Designing a Minibinder Against the SUMO Protein Smt3

The target is Smt3, a SUMO protein from Cladophialophora. All structures and binding effects described here come from computation, and none has been measured.

Target sequence: MDDTPAHPDGEGAQQGDVTSRRISIVVKDGHNEVHFKVKGTTKLAKVMDRFCESQGKNPATVRFGIDGERIRPDQTPDDLDMEDGDIIEMTEEQIGGCEQ

Starting design: SARRGLRRFLYRARRMLRERGKDPLTEEIIERYIRRFLEADDPDEVFDELMDELERRAGDQEDYGAYFPYGEFMRIMRAAQQ

The two are predicted to dock like this:
């Protein structure tokens, strides 16, 4: 058994487990904005999937980014150092990008 | 009215729990949240408490802030501050 505390880097998302701090995130698709208020530990896939449902978008046809970098589904706001009011942008996959 | 908007908002939360087969919010709890929202210095804190309440009652470790319409909440509270 190693003496390392319960994974301090993993505990960097510790605010989401006991003390519920949420940040406001805006998701845009160029026409619509949807606001979410989520914990720093919430996987952004949940936000992206919810946005797709609310806007009638197929998740396979779109991608999400922040500051020009693509967001992976398993990333969290804490992973990306997101702050209250940060904007996620949805764009359509390019035709050539639909290779699966 | 803000009170009517908040009641509708909280009834939606109660319905969500019922549809998941979970212990729903009682009418007494709903009325308490309405008063807290209307009297709060920072209604966002009360919103977070409600999301935590939903998480506890659902017991599925989901962040209900990702599912519950924060935009609708903001609209209700803006109307209340007129």
């Amino acid at each position: 058994m190693d003496d390392t505390p319960a994974h301090p880097d993993g505990e960097g998302a510790q605010q989401g487990d006991v003390t519920s701090r949420r940040i406001s995130i805006v998701v845009k698709d160029g026409h619509n904005e949807v606001h979410f208020k989520v914990k720093g530990t919430t996987k952004l896939a949940k936000v992206m999937d919810r946005f797709c449902e609310s806007q009638g978008k197929n998740p396979a046809t779109v991608r999400f980014g922040i500051d020009g970098e693509r967001i992976r589904p398993d990333q969290t706001p804490d992973d990306l150092d997101m702050e209250d009011g940060d904007i996620i942008e949805m764009t359509e996959e390019q035709i050539g990008g639909c290779e699966q | 009215s803000a009170r009517r908007g908040l009641r509708r908002f909280l009834y939606r939360a109660r319905r969500m729990l019922r549809e998941r087969g979970k212990d729903p919010l009682t009418e007494e709890i709903i009325e308490r949240y309405i008063r807290r929202f209307l009297e709060a210095d920072d209604p966002d804190e009360v919103f977070d408490e409600l999301m935590d309440e939903l998480e506890r009652r659902a017991g599925d470790q989901e962040d209900y802030g990702a599912y519950f319409p924060y935009g609708e909440f903001m609209r209700i509270m803006r109307a209340a501050q007129q």

The starting design is an 82-residue helical minibinder facing a positively charged surface. Along its third helix, Asp48, Asp52 and Glu55 form salt bridges with the target's Lys37, Arg22 and Lys39, respectively. In the following loop, Glu62 pairs with the target's Lys46, and Asp63 sits among Arg22, Val38, Lys39 and Thr42. From the fourth helix, Tyr70 and Met74 lie against the target strand bearing His35.

Each design mutates the binder and is compared with the parent sequence, the best one so far.

1. Phenylalanine 47 to leucine appears inconsequential for predicted binding. The third-helix ring rests on the target's Lys37, which leucine only grazes, while the binder's Tyr70 picks up the target's Ser24. The ring seems dispensable, and the parent sequence stays.

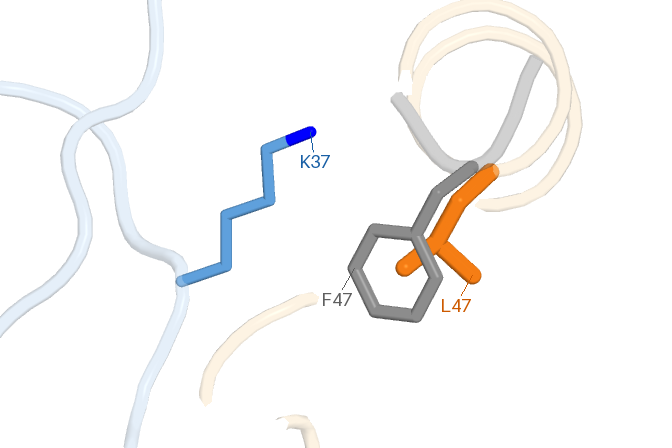
Phenylalanine 47 to leucine beside Lys37, with the old side chain gray, the new one orange and target residues blue. The close-ups each come from a single predicted structure, whose polar contacts are dashed; the description keeps to bonds found in a majority of the models.

2. For the tyrosine 70 to arginine variant, we'd expect binding to be far weaker than the parent's. Tyrosine lies across the target's His35, Phe36 and Lys37, whereas the variant has no reliable modelled position on the target. Trading a flat ring for a positive charge near a lysine plausibly costs both packing and electrostatics.

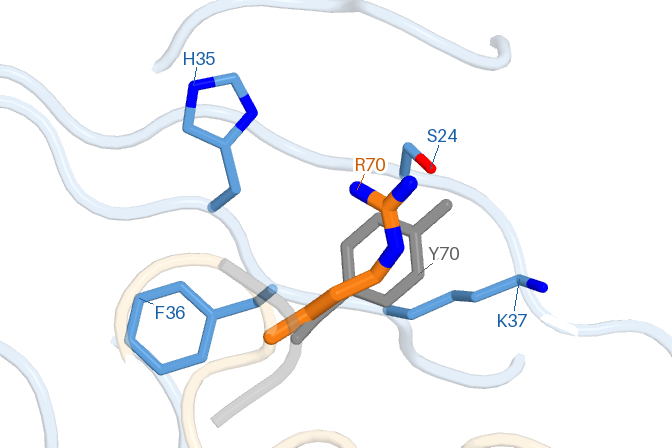
Tyrosine 70 to arginine, with the target's Ser24, His35, Phe36 and Lys37.

3. The prediction for phenylalanine 47 to glutamate, alanine 66 to serine and tyrosine 70 to glutamate is a large loss of binding. Both rings that cover the target's Lys37 disappear, loop position 66 turns polar, and no convincing complex emerges. Complementary charge apparently cannot replace packing, though the mutations' effects are inseparable.

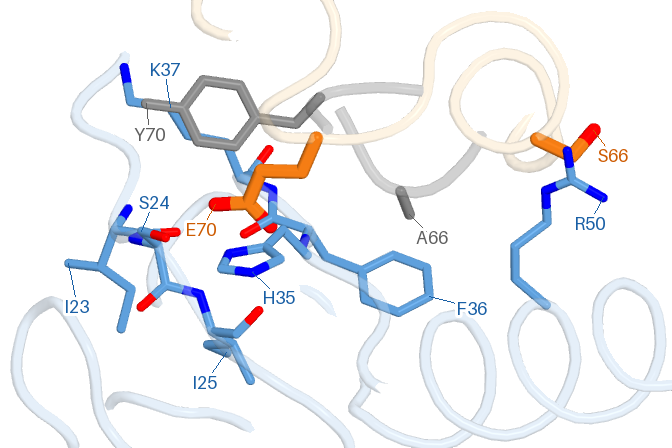
Tyrosine 70 to glutamate and alanine 66 to serine, overlaid on the parent's pose near the target's His35, Lys37 and Arg50.

4. Aspartate 48 to glutamate, glutamate 55 to aspartate and methionine 74 to phenylalanine together weaken predicted binding. The original residues meet the target's Arg22 and Lys37, Lys39, and His35, respectively; the variant's placement is uncertain. Charge is conserved, so altered reach or bulk may be responsible.

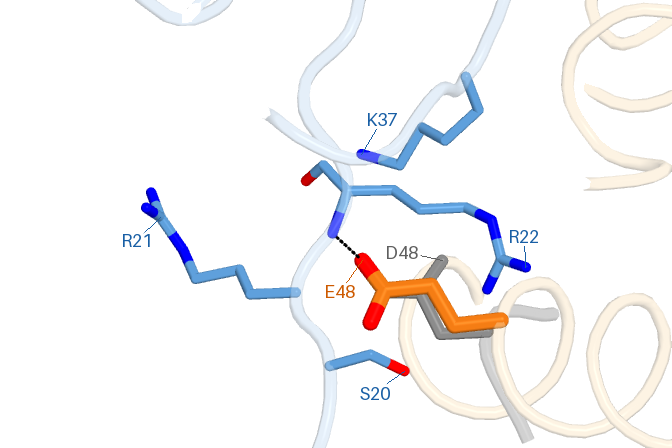
Aspartate 48 to glutamate, with the target's Ser20, Arg21, Arg22 and Lys37.

5. Modelled binding after proline 69 to aspartate is better than the parent's. This loop proline has no consistent target contact, and aspartate only brushes the target's Val34 and His35. Such light contact explains little; a freer backbone or added negative charge may help. Asp69 is carried forward.

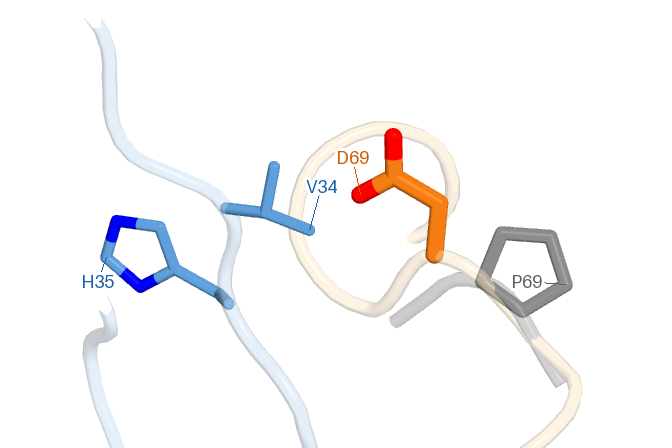
Proline 69 to aspartate near the target's Val34 and His35, with the old binder overlaid on the new pose.

6. Combining isoleucine 34 to valine, phenylalanine 47 to histidine and alanine 66 to valine is predicted to favor binding. Binder position 34, in the second helix, stays off the interface, and His47 preserves the packing on the target's Lys37. Where alanine skims several residues, Val66 settles against the target's helix at Lys46 and Arg50, whose long stems offer nonpolar surface. That is a plausible but unisolated source of the gain. All three mutations join the parent sequence.

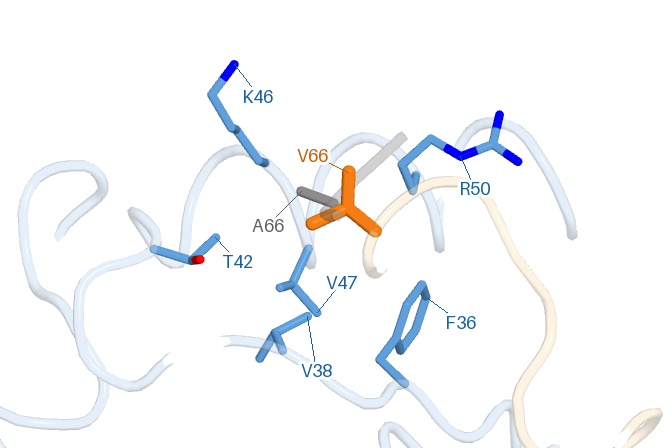
Alanine 66 to valine, with the target's Phe36, Val38, Lys46 and Arg50.

7. Glycine 71 to serine appears detrimental to predicted binding. Serine presses more closely on the target's His35 and the binder's Glu55 gains a salt bridge to Arg22, but Tyr70 loses the target's Ser24. Even a small side chain here may nudge the fourth helix out of place.

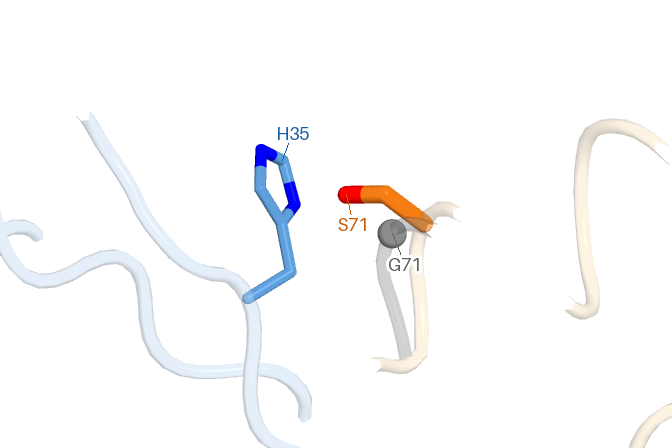
Glycine 71 to serine beside the target's His35.

8. With valine 66 to phenylalanine, aspartate 69 to serine and methionine 74 to glutamine, we'd expect much weaker binding. No dependable complex is modelled. The design adds bulk against the target's Lys46 and Arg50, removes an acid, and puts a polar group by His35; any of these could hurt.

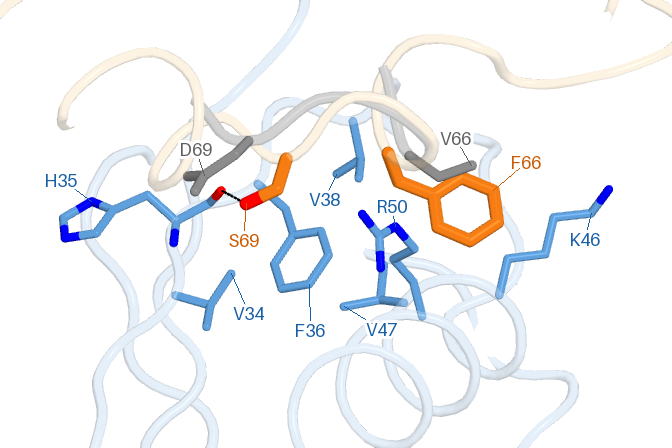
Valine 66 to phenylalanine and aspartate 69 to serine, with the target's Val34, His35, Lys46 and Arg50.

9. The computed verdict on aspartate 48 to tyrosine, valine 66 to lysine and methionine 74 to tyrosine is a large loss. The binder finds no clear seat. Losing the acid that pairs with the target's Lys37 while adding a positive charge near Lys46 and Arg50 probably suits this basic surface poorly.

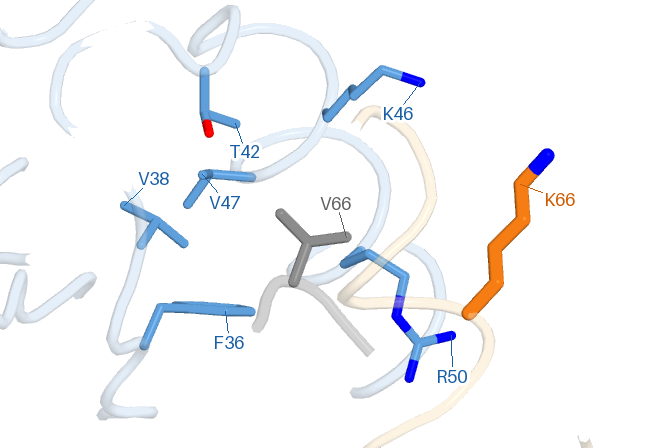
Valine 66 to lysine, overlaid on the parent's pose near the target's Lys46 and Arg50.

10. Aspartate 44 to tyrosine, aspartate 48 to glutamate and tyrosine 67 to phenylalanine leave predicted binding about as it is. Position 44 gives up a marginal contact with the target's Lys37, Glu48 moves its salt bridge from Lys37 to Arg22, and Phe67 loosens against Arg50. The binder's Tyr70 gains a hydrogen bond to Lys37 but leaves Ser24, and His47 leaves Lys37. Glutamate at 48 is thus tolerable in this company. The parent sequence stays.

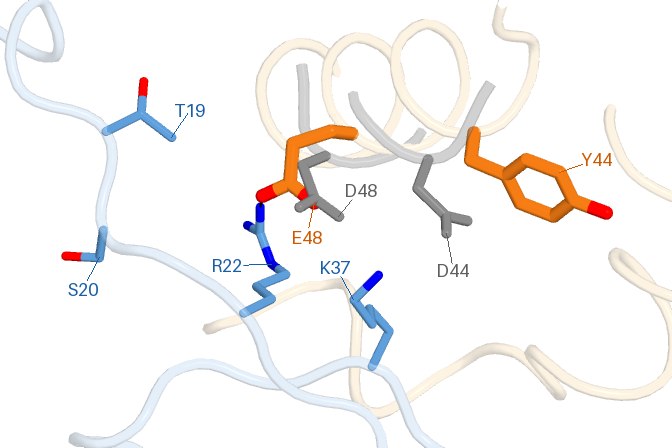
Aspartate 48 to glutamate and aspartate 44 to tyrosine, with the target's Thr19, Ser20, Arg22 and Lys37.

11. Expected binding after aspartate 48 to leucine is worse than the parent's. Leucine still leans on the target's Arg22 but loses both the backbone hydrogen bond there and the salt bridge to Lys37. The binder's His47 and Tyr70 also shed contacts, while Val66 and Asp69 gain some. Alongside design 10, this suggests that position 48 needs negative charge more than an exact shape.

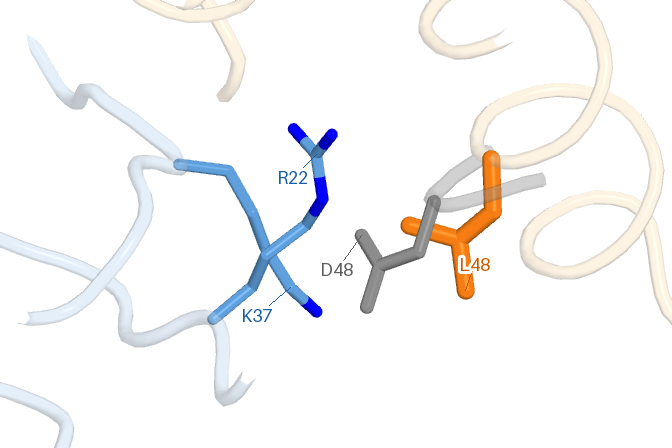
Aspartate 48 to leucine, with the target's Arg22 and Lys37.

12. Aspartate 63 to glutamine, in the binding loop, is predicted to strongly disfavor binding. Aspartate bridges to the target's Arg22, hydrogen-bonds to Thr42 and the Lys39 backbone, and packs against Val38, Lys39 and Thr42. The longer, neutral glutamine keeps only the packing on Thr42. New salt bridges from the binder's Asp44 and Glu55 do not compensate, suggesting that this short carboxylate is an anchor.

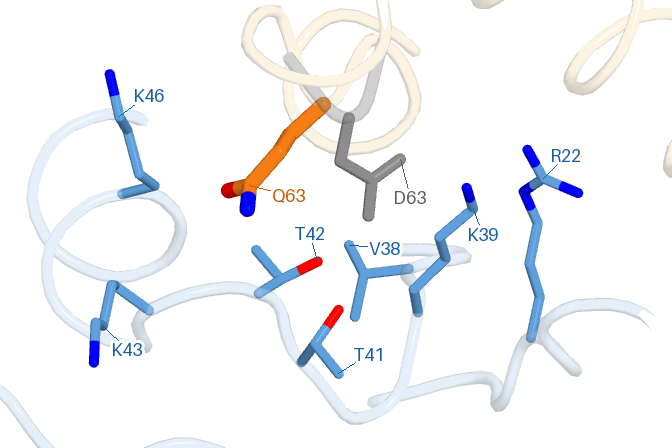
Aspartate 63 to glutamine, with the target's Arg22, Val38, Lys39 and Thr42.

13. Tyrosine 70 to asparagine appears to lower predicted affinity. Asparagine retains the backbone hydrogen bond with the target's His35 and packs on His35 and Lys37, but no longer reaches Ser24 or Phe36. Despite new contacts along the binder's third helix, a small amide seems a poor substitute for a broad ring.

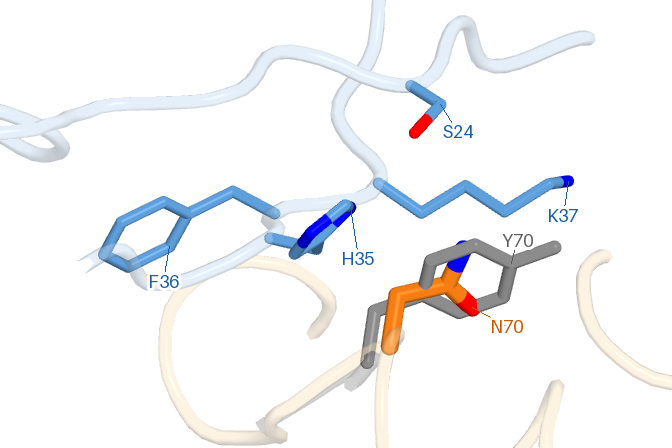
Tyrosine 70 to asparagine, with the target's Ser24, His35, Phe36 and Lys37.

14. For histidine 47 to lysine, aspartate 52 to glutamate and glutamate 55 to aspartate, we'd expect binding far below the parent's. The variant cannot be placed with confidence. Lys47 may repel the target's Lys37, and resizing the acids may disturb their pairing with Arg22 and Lys39.

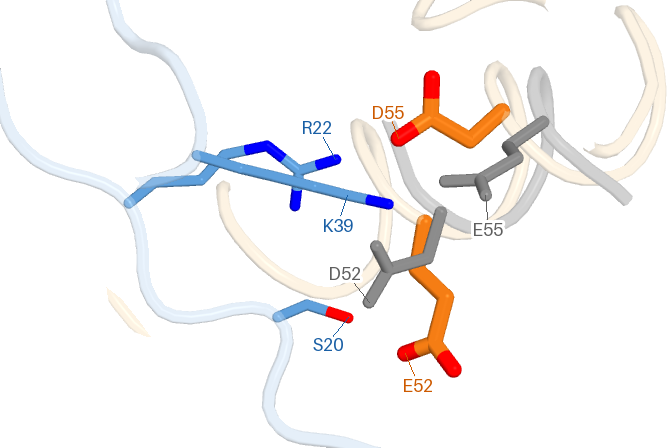
Glutamate 55 to aspartate and aspartate 52 to glutamate, overlaid on the parent's pose near the target's Ser20, Arg22 and Lys39.

15. The prediction for phenylalanine 9 to tyrosine, methionine 51 to isoleucine and valine 66 to alanine is a loss. Position 9, in the first helix, stays away from the target, and Ile51 still packs on the target's Arg22. Ala66 returns to glancing contact with Lys46 and Arg50, while the binder's His47, Asp48 and Tyr70 lose some packing. This fits a useful role for Val66 without proving it.

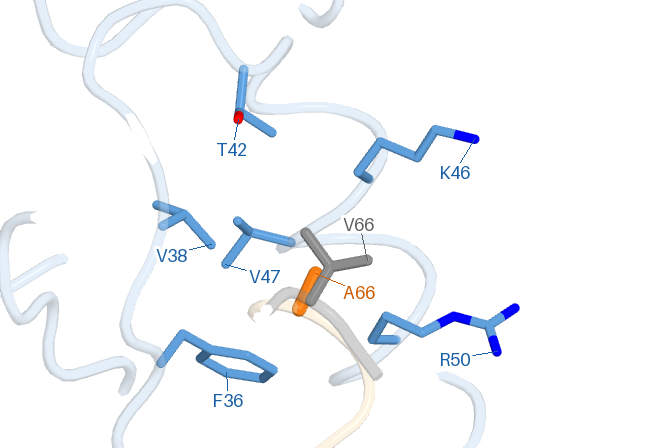
Valine 66 to alanine, with the target's Phe36, Val38, Lys46 and Arg50.

16. Aspartate 48 to glutamate, glutamate 62 to lysine and valine 66 to leucine sharply weaken modelled binding. No trustworthy arrangement results. Since Glu48 is tolerated in design 10, suspicion falls on the charge reversal near the target's Lys46 or the larger leucine against its helix.

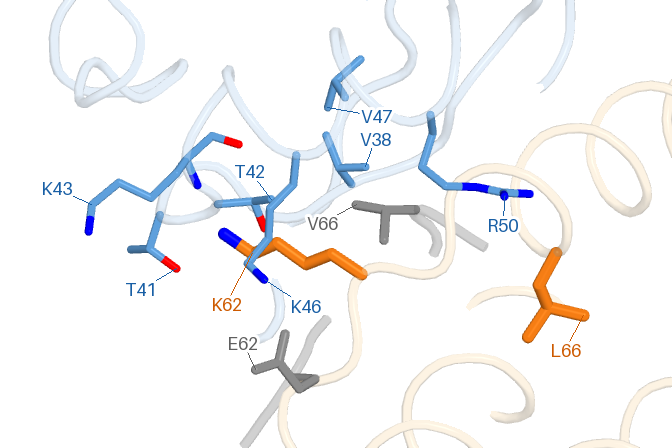
Valine 66 to leucine and glutamate 62 to lysine, overlaid on the parent's pose near the target's Thr42, Lys46 and Arg50.

17. Predicted binding after aspartate 48 to proline, aspartate 52 to glutamate and glutamate 55 to glutamine is far worse than the parent's. The complex is again poorly defined. The acids that pair with the target's Lys37 and Lys39 are gone, and proline may also distort the binder's third helix.

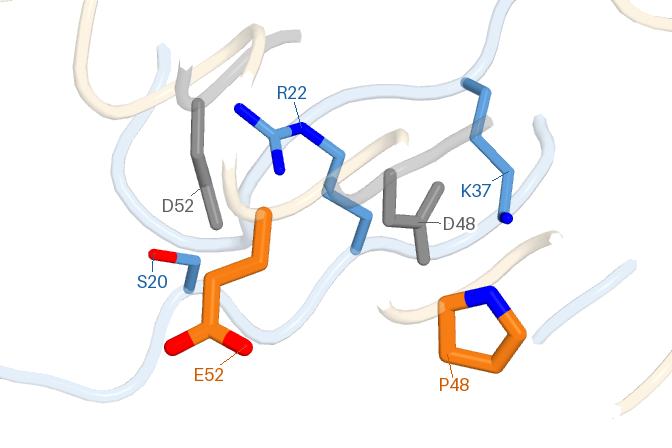
Aspartate 48 to proline and aspartate 52 to glutamate, overlaid on the parent's pose near the target's Ser20, Arg22 and Lys37.

18. Methionine 51 to tyrosine, valine 66 to glutamate and methionine 74 to histidine, all at the interface, are expected to strongly disfavor binding. Tyr51 keeps contact with the target's Arg22, and Glu66 lies against Lys46 and Arg50 without forming a salt bridge. His74 loses the target's His35, the binder's His47 and Asp48 lose packing, and its Arg20 comes close to the like-charged Arg50. An acid near basic residues seems no guarantee of a gain.

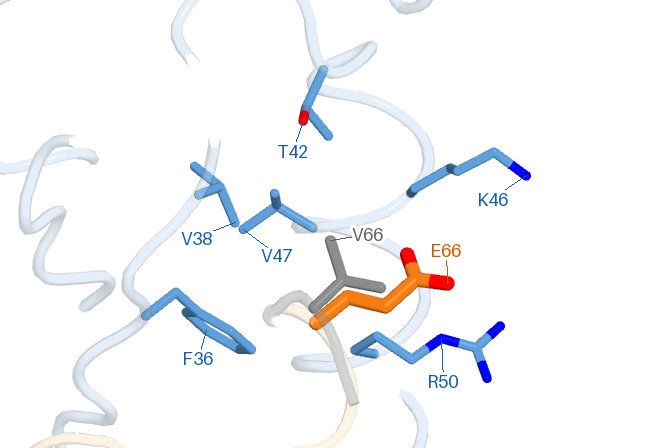
Valine 66 to glutamate, with the target's Val38, Lys46, Val47 and Arg50.

19. Methionine 16 to leucine, tyrosine 67 to phenylalanine and tyrosine 70 to phenylalanine together appear beneficial to predicted binding. Leu16, in the first helix, has no steady target contact, and Phe67 maintains packing on the target's Arg50. Phe70 gives up Ser24 and Phe36 but keeps the packing on His35 and Lys37 and the backbone hydrogen bond, while Asp69 settles against the target's Val34. Both hydroxyls seem dispensable, although the contacts do not clearly explain the gain. All three mutations are kept.

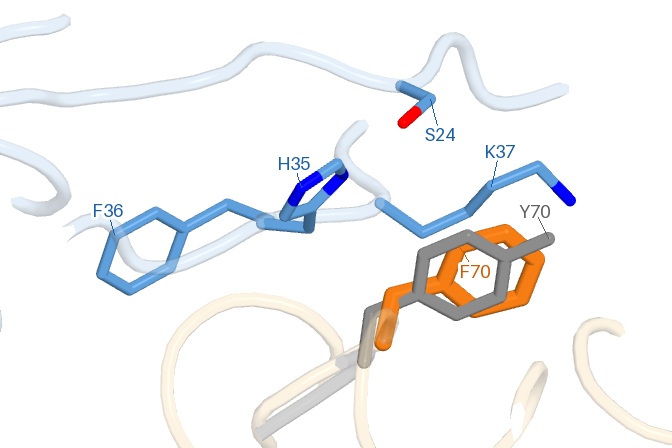
Tyrosine 70 to phenylalanine, with the target's Ser24, His35, Phe36 and Lys37.

Design 19 is the best overall, with a confidently modelled interface and predicted binding far better than the starting design's. It differs from the start by Leu16, Val34, His47, Val66, Phe67, Asp69 and Phe70.

Final design: SARRGLRRFLYRARRLLRERGKDPLTEEIIERYVRRFLEADDPDEVHDELMDELERRAGDQEDYGVFFDFGEFMRIMRAAQQ

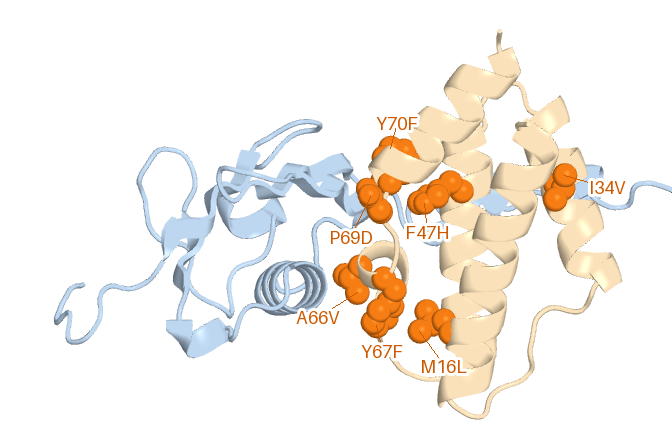
The final complex, with the target pale blue, the binder pale orange and side chains that differ from the start as orange spheres.

Against this target, the predictions favor well-placed acids combined with close packing. The clearest needs are aspartate at binder position 63, among the target's Arg22, Lys39 and Thr42, an acid at 48 near Arg22 and Lys37, and an aromatic ring at 70 over His35 and Lys37. Aspartate is preferred to proline at 69, and glycine to serine at 71, while position 47 accepts several uncharged side chains.

Less certainly, because they change only in combination, the predictions favor acids at 52, 55 and 62 facing the target's Arg22, Lys39 and Lys46, valine at 66 and a ring at 67 against Arg50, and methionines at 51 and 74 against Arg22 and His35. They argue against bringing positive charge to this basic surface, neutralizing Asp48 or Asp63, and replacing the ring at 70 with a small polar or charged side chain.